A minibinder against a DUF3990 protein from Lactobacillales

The binder covered a mixed surface on the DUF3990 domain-containing protein from Lactobacillales. On one side lay a helix with exposed hydrophobic side chains among its lysine and arginine residues, and beside it ran polar, often acidic loops and parts of other helices.

Target sequence: MELTTKQEKQLGQTQWFHATLFRHLESLKKGIDVQFNLGSELNFGPGFYITPDFEQARKFINKQVEVLNRSTSNDNIFDSKEEVGIIVEFSISNFVEIFKNPDYHCHYFAKHKKSESDLDFAEFVVQNRENPDELQHHFDFIYGVQTDDNPTQALARFRQNEITKEEMLAEFRKPYSFKQLSIHNQSFCDIMKIEKVYQSKTGEELQKWQ

The starting binder had 74 residues in three helices: SPSGLTFEELLAKMKEKVEDFERDRRYMTAREKVNTALEIFAVYDEAKDTPHTPEQAAELKRVLQELKALIARM

Co-folded model of the target and the binder:
């Protein structure tokens, strides 16, 4: 596909991060599986999700860990295990080349000031989230720069006649940056190698993770 | 109670928020899901500290288990 200079700058980043729980580290060390999230309600469907933004990944997993640890703190004092968040780093320098290569099916969701491009994103995300057990597309890689307050709830309410089109589009215009790349190609996942692991609470590198 | 609500009012509020979360979760962003769960925990915390009977404590715990089951599916 053709890429703008801004899109090349985003995809040209070389450090990519996956936020997860420490208890999943051993599984990731054995291999990265595009079906890891099968059954999950994800924006781009089942796949392996990474971001170039370390603090975005860190903030997200720290909030999830807080919720999860609240959910288990009162169940059983003998079996209660505190979840620990980690960030896994990959060194990947060829996404610009991959997105330009016609042998790969790639898509880039750019946030534009015009609301109609955000509607296409919203419809795609809703379709994937409503069908968590089956991939709804044929892309190998998807990159998006969009809000975590994205328009999926507004679109659902518009489809149910609860709000007007103008009310829905107002939600699409909210500013925010949330960067994610989803990987749906298993052959690419098979060659990915963990470079570093960080503790999400402190942001400090774990030295003895291997 | 800080809100001025009775235990039964807080329990009803928590039940309503849990039902709304279950219905709407597939349309929520990850941030919305996390923030909603934290809001429900705040209602739970207030209810827990409001005078109530052992039978009411058992019902509050049942609703908490429903919330925890939803969080496990996030």
């Amino acid at each position: 596909m053709e890429l703008t200079t801004k899109q090349e700058k985003q995809l040209g980043q070389t450090q990519w991060f996956h936020a997860t729980l420490f208890r999943h580290l051993e599984s990731l060390k054995k291999g990265i599986d595009v079906q890891f999230n099968l059954g999950s309600e994800l924006n781009f469907g089942p796949g392996f999700y990474i971001t170039p933004d370390f603090e975005q990944a860190r903030k997200f997993i720290n909030k999830q860990v807080e919720v999860l640890n609240r959910s288990t703190s009162n169940d059983n004092i003998f079996d209660s295990k505190e979840e620990v968040g980690i960030i896994v780093e990959f060194s990947i320098s060829n996404f610009v080349e991959i997105f330009k290569n016609p042998d790969y099916h790639c898509h880039y969701f750019a946030k534009h000031k015009k609301s109609e491009s955000d509607l296409d994103f919203a419809e795609f995300v809703v379709q994937n989230r409503e069908n968590p057990d089956e991939l709804q597309h044929h892309f190998d890689f998807i990159y998006g720069v969009q809000t975590d307050d994205n328009p999926t709830q507004a679109l659902a309410r518009f489809r149910q006649n609860e709000i007007t089109k103008e009310e829905m589009l107002a939600e699409f215009r909210k500013p925010y940056s949330f960067k994610q790349l989803s990987i749906h190609n298993q052959s690419f996942c098979d060659i990915m190698k963990i470079e570093k692991v960080y503790q999400s609470k402190t942001g400090e590198e774990l030295q003895k993770w291997q | 109670s800080p809100s001025g609500l009775t235990f039964e009012e807080l329990l009803a509020k928590m039940k309503e928020k849990v039902e709304d979360f279950e219905r709407d979760r597939r349309y929520m962003t990850a941030r919305e899901k996390v923030n909603t769960a934290l809001e429900i925990f705040a209602v739970y915390d207030e209810a827990k500290d409001t005078p109530h009977t052992p039978e009411q404590a058992a019902e509050l715990k049942r609703v908490l288990q429903e919330l925890k089951a939803l969080i496990a599916r996030m």

Every structure here was computed, and every binding outcome was inferred from those models without any measurement.

The binder's second helix lay along the target helix that carries F60, K63, V67 and R70. The end of its first helix reached the target's E130 and T152, and its third helix met the target around S71.

With Y27->E/D45->L, predicted binding went down sharply. The binder's Y27, in the first helix, had hydrogen bonded to target E130 and rested against A156, while its D45, in the second, had paired with target R70. The changes removed an aromatic ring and a complementary charge, but the variant could not be placed reliably, so the cost of each was unclear.

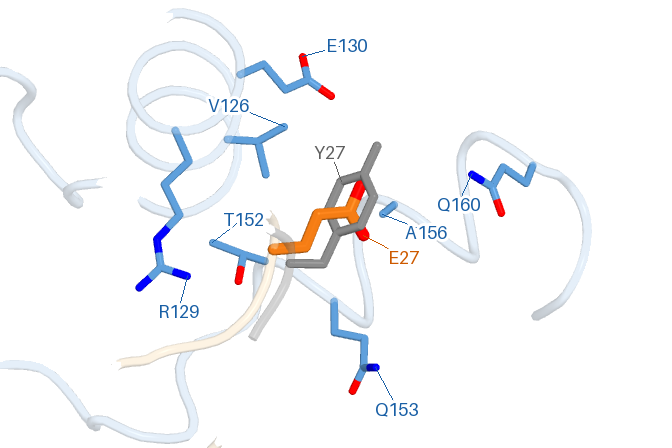
Y27->E laid onto the parent pose near target E130, T152 and A156, with the old side chain gray, the new one orange and target residues blue. Only one of the repeated predictions is pictured each time, with dashes for its possible hydrogen bonds; the text follows the consensus of the predictions, so the two can differ.

Bearing V34->L/L38->Y, the binder was predicted to bind less strongly than the parent sequence. In the second helix, V34 had sat against target K63 and Q64, and L38 against target E66 and V67. Two larger side chains may have crowded the meeting of the helices, though no dependable binding mode emerged to confirm it.

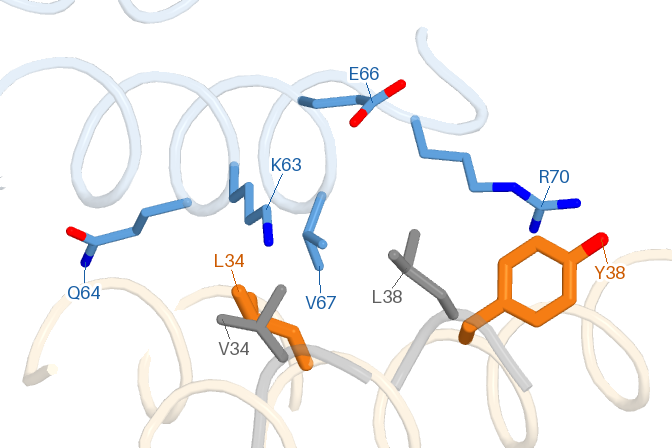
V34->L/L38->Y beside target K63, Q64, E66, V67 and R70.

After T29->L, the binder showed a large loss in computed affinity. T29, in the loop between the first two helices, had only grazed target R129, and the variant's placement was uncertain. So faint a contact explains little, although threonine often caps the start of a helix in a way leucine cannot.

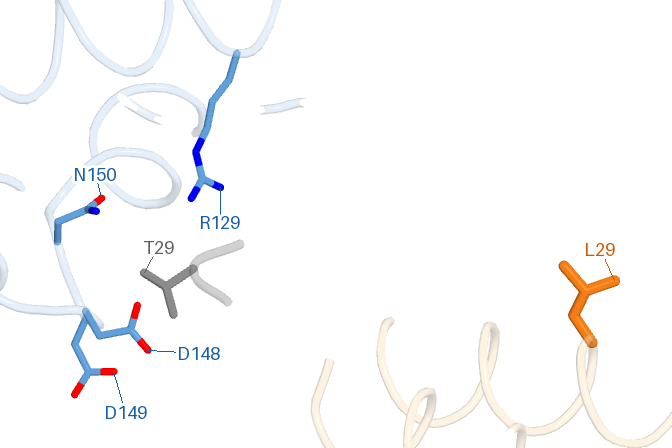
T29->L laid onto the parent pose near target R129, D148, D149 and N150.

The binder bearing R26->L was modelled as engaging the target far less tightly than the parent sequence did. R26, late in the first helix, had leaned on target E130. A positive side chain plausibly suited that acidic neighbour better than leucine, but the variant gave no trustworthy pose to examine.

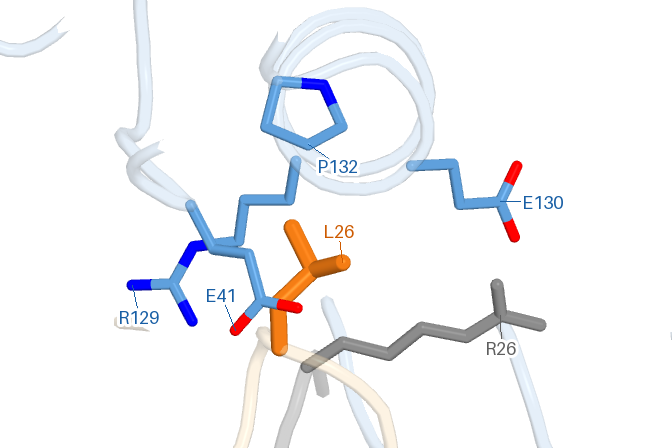
R26->L laid onto the parent pose near target E41, R129, E130 and P132.

Applied to the parent sequence, N35->D strongly favored predicted binding. N35, in the second helix, had scarcely reached target K63, whereas aspartate formed a salt bridge with it. The two side chains are nearly the same size, so the likely benefit was a complementary charge with no added bulk. The binder's Y27 also settled against target T152. This variant became the parent sequence.

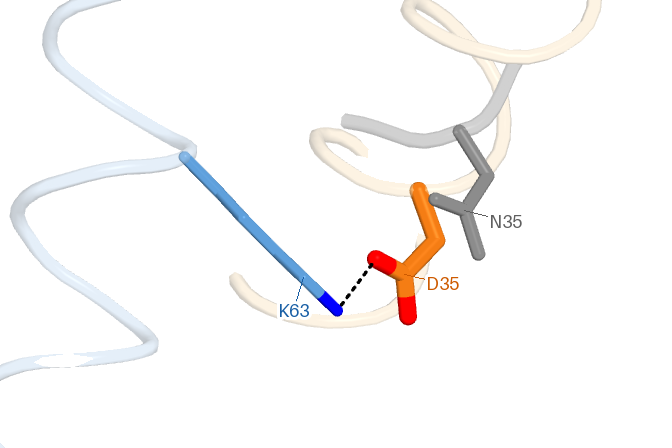
N35->D beside target K63.

For this binder, V34->L/I71->V hindered predicted binding. L34 kept the contacts with target K63 and Q64 and added V67. In the third helix, I71 had lain against target V67 and S71, while valine met V67 and L68 and made a backbone hydrogen bond to Q64. The binder shifted, bringing its R25 and R26 onto target E41 and taking its R31 away from target F60 and D148. The new contacts apparently did not repay that move.

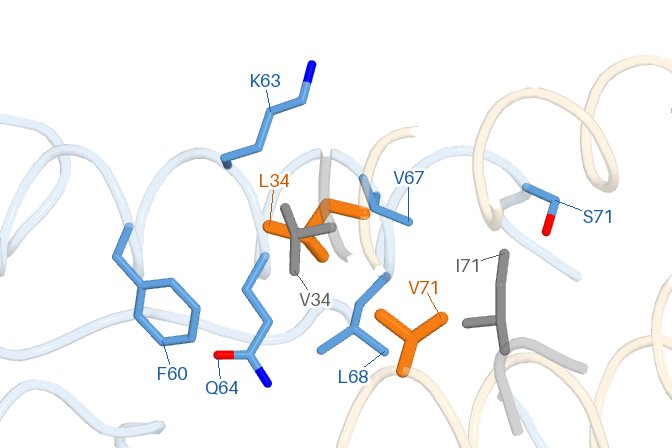
V34->L/I71->V with target K63, Q64, V67, L68 and S71.

With Y27->F/T29->I, computed binding fell steeply. In the parent sequence, Y27 rested against target V126, T152 and A156, and T29 against target R129. Each change removed a hydroxyl, but with no reliable pose neither could be singled out. The result did fit the earlier hint that binder position 29 takes poorly to a larger hydrophobic residue.

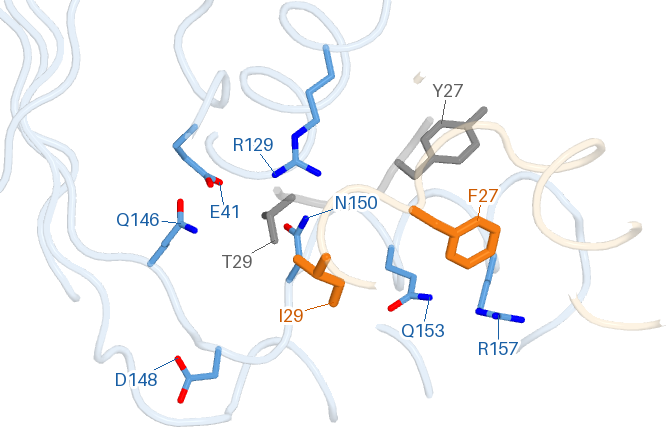
Y27->F/T29->I laid onto the parent pose, with target R129, D148, N150 and Q153.

Bearing F41->Y, the binder was expected to bind much less strongly. F41, in the second helix, had lain against target R70. Tyrosine kept that contact, touched target V67 and hydrogen bonded to its backbone. However, the binder moved, with its Y27 leaving target T152 and its R31 leaving target F60 and F178. Accommodating the hydroxyl may have cost better packing elsewhere.

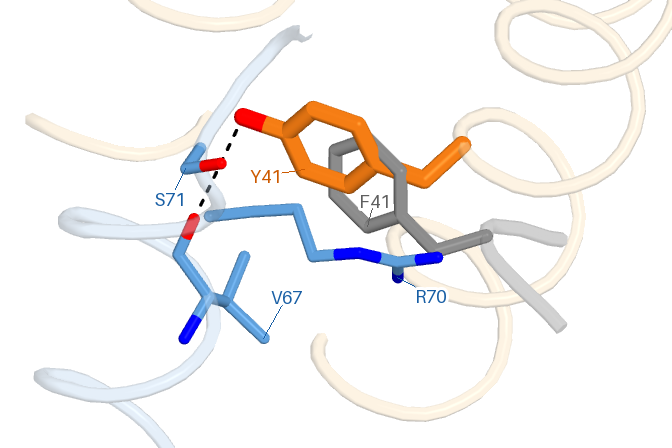
F41->Y beside target V67, R70 and S71.

After R23->M/I71->V, the binder showed a large drop in predicted affinity. R23, in the first helix, had only brushed target Q160, and methionine found no lasting partner. V71 again traded target S71 for L68, and the pose again shifted, separating binder R31 from target F60 and binder V34 from target Q64. The repetition cast suspicion on the shorter side chain at 71 without isolating it.

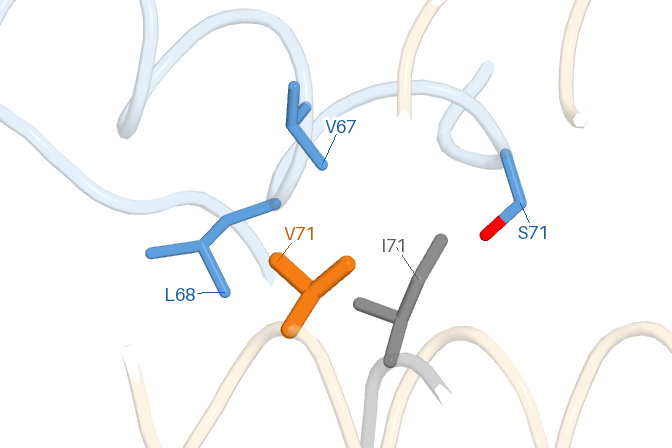
I71->V beside target V67, L68 and S71.

The binder bearing D24->Y/F41->W engaged the target less tightly in the models than the parent sequence did. D24, in the first helix, had hardly met target Q153, whereas tyrosine spread over target A156, R157 and Q160 and hydrogen bonded to E162. W41 kept target R70 and added S71. Meanwhile binder R31 lost target F60 and F178, and binder L38 lost target K63, so gains at the edges seem to have come at the centre's expense.

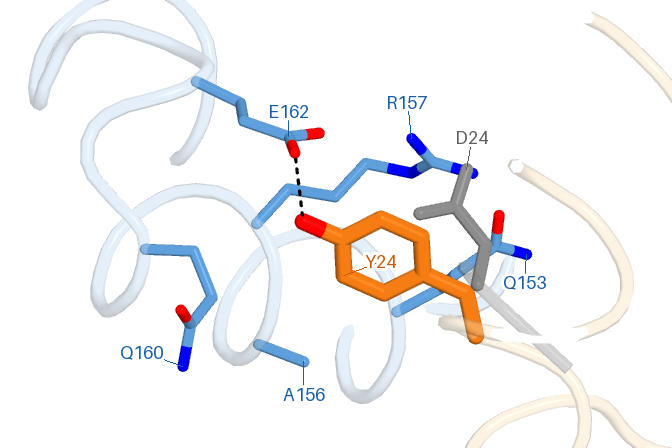
D24->Y with target Q153, A156, R157, Q160 and E162.

Applied to the parent sequence, E16->R/K61->Q greatly favored computed binding. Neither position, in the first and third helices respectively, held a steady contact with the target before or after, so direct contacts do not explain the result. Elsewhere, binder A30 gained a hydrogen bond between its backbone and that of target S40, and binder T36 bonded to target N150. Binder R31 exchanged its salt bridge with target D148 for a hydrogen bond to that residue's backbone. The effect was presumably indirect, and both changes joined D35 in the parent sequence.

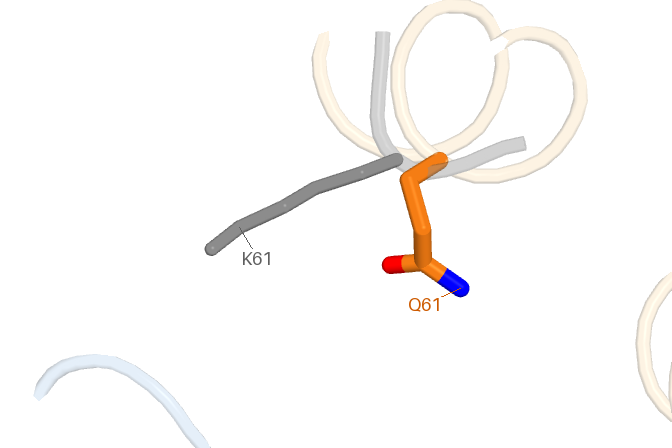
K61->Q, with no target residue near enough to be drawn.

For this binder, R31->H/I71->D severely hindered predicted binding. R31, early in the second helix, had lain against target F60 and F178 while hydrogen bonding to the backbone of T147 and D148. Histidine kept the aromatic contacts but lost those bonds, probably for lack of reach. D71 gained a hydrogen bond to target S71 but put a charge against hydrophobic V67. Either change could have been costly.

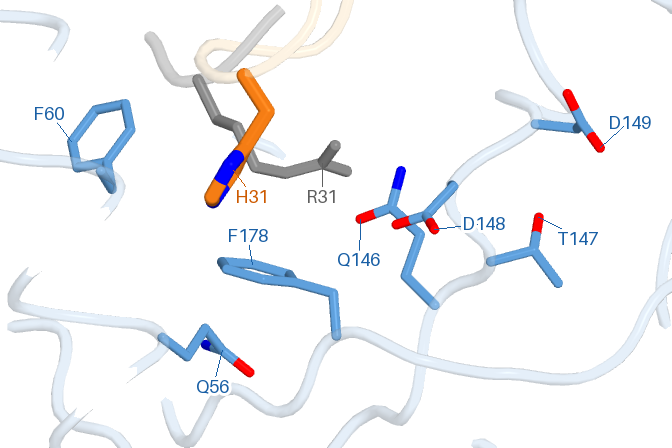
R31->H among target F60, T147, D148 and F178.

With L38->M/I71->V, modelled binding went down a long way. L38 had spanned target K63, E66 and V67, while methionine touched only V67. V71 once more met target L68 in place of S71, and the shifted binder lost the contacts of its A30 with target S40 and its R31 with target F60. Leucine and isoleucine may have held the helices in register better than this pair could.

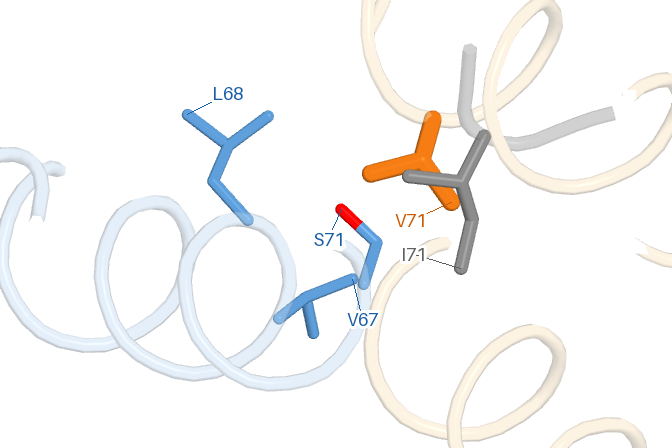
I71->V near target V67, L68 and S71.

Bearing Q61->K, the binder was predicted to bind far less strongly. Glutamine had made no stable contact, and the restored lysine only skimmed target D75. Yet the pose moved, and binder Y27 came away from target E130 and L155. Because R16 stayed in place, this reversal showed that Q61 mattered and that R16 alone could not sustain the earlier gain. The local contacts did not reveal why.

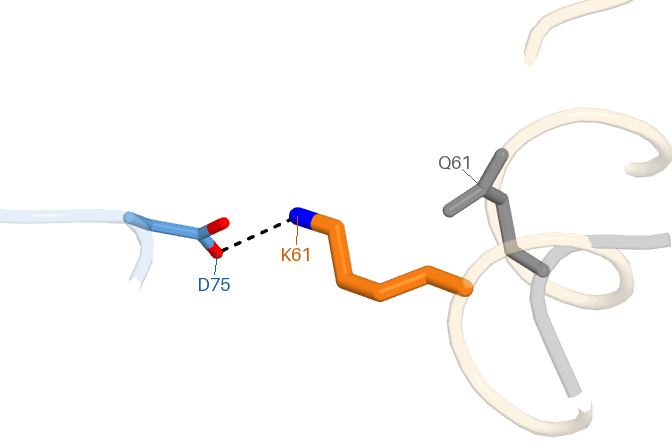
Q61->K near target D75.

After R26->M/E32->D, the binder showed a large loss in expected affinity. Position 26 made only glancing contacts with either side chain. E32, in the second helix, had formed a salt bridge with target R129 and a hydrogen bond to T152 while touching N150. Aspartate engaged only N150, suggesting that the same charge on a shorter arm fell short, although the loss of binder R26 may also have counted.

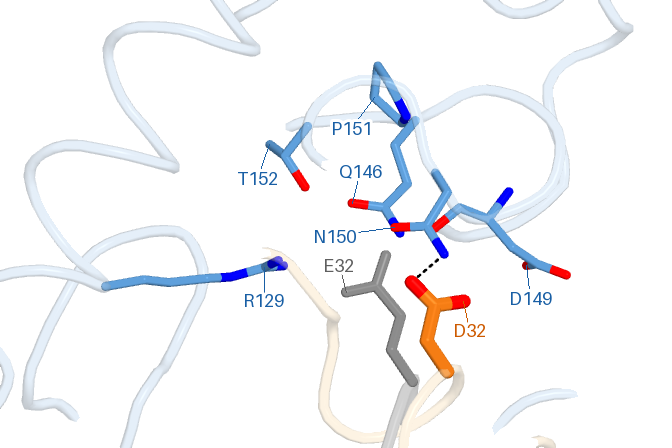
E32->D with target R129, N150 and T152.

The binder bearing L5->R/D35->N was computed to engage the target much less tightly than the parent sequence did. Position 5, in the binder's opening loop, had no regular target partner either way. N35 still hydrogen bonded to target K63, but the salt bridge was gone. This agreed with the benefit of N35->D alone, though an effect of R5 on the binder's fold could not be excluded.

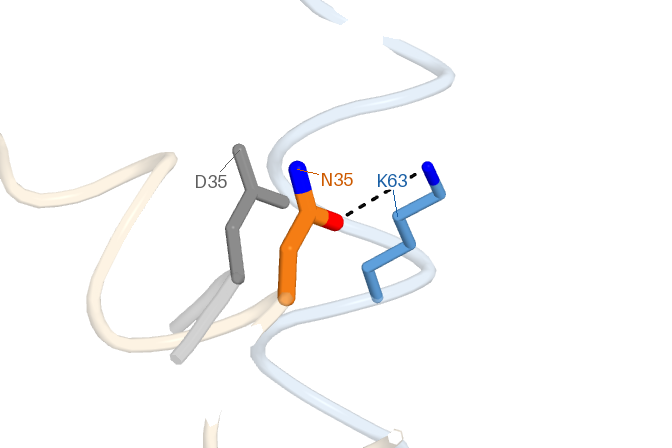
D35->N beside target K63.

Applied to the parent sequence, Y27->N/D45->Q strongly disfavored predicted binding. Y27 had nestled against target E130, T152 and L155, and D45 had paired with target R70. Asparagine offers much less surface than tyrosine and glutamine has no charge, so both contacts probably suffered, but the variant could not be positioned with confidence.

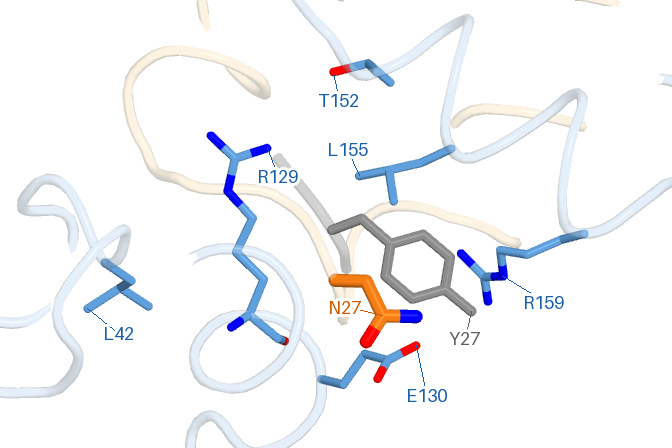
Y27->N laid onto the parent pose near target R129, E130, T152 and L155.

The best design overall carried E16->R/N35->D/K61->Q. It had a confidently modelled interface and was predicted to bind far better than the starting binder.

Final sequence: SPSGLTFEELLAKMKRKVEDFERDRRYMTAREKVDTALEIFAVYDEAKDTPHTPEQAAELQRVLQELKALIARM

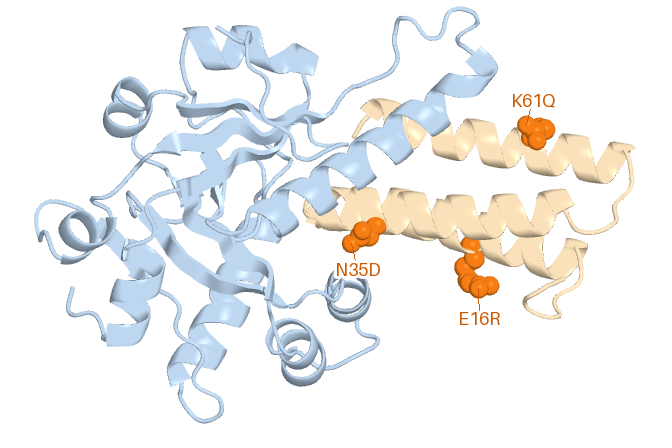
The whole final complex, with the target pale blue, the binder pale orange and the side chains that differ from the start as orange spheres.

The predictions favored a binder whose second helix matches the target helix in both shape and charge. That meant binder V34, A37, L38 and F41, joined by I71, against the stretch from target K63 to S71, with aspartates at binder 35 and 45 facing target K63 and R70. Of these, the charge at 35 and phenylalanine over tyrosine at 41 were supported by single changes. Toward the target's loops, the models favored tyrosine at binder 27, arginine at 31 to reach past target F60 and F178 to the backbone of T147 and D148, and glutamate at 32 to reach target R129, though these were changed only in pairs. They also favored the binder's R26, T29 and Q61, despite sparse or absent contacts.

The changes to avoid, on these predictions, were leucine at binder 26 or 29, lysine at 61 and tyrosine at 41, and less certainly added bulk at 34 and 38 or a shorter or charged residue at 71. New contacts were a poor bargain whenever they came with the binder's R31 pulled away from the target's F60.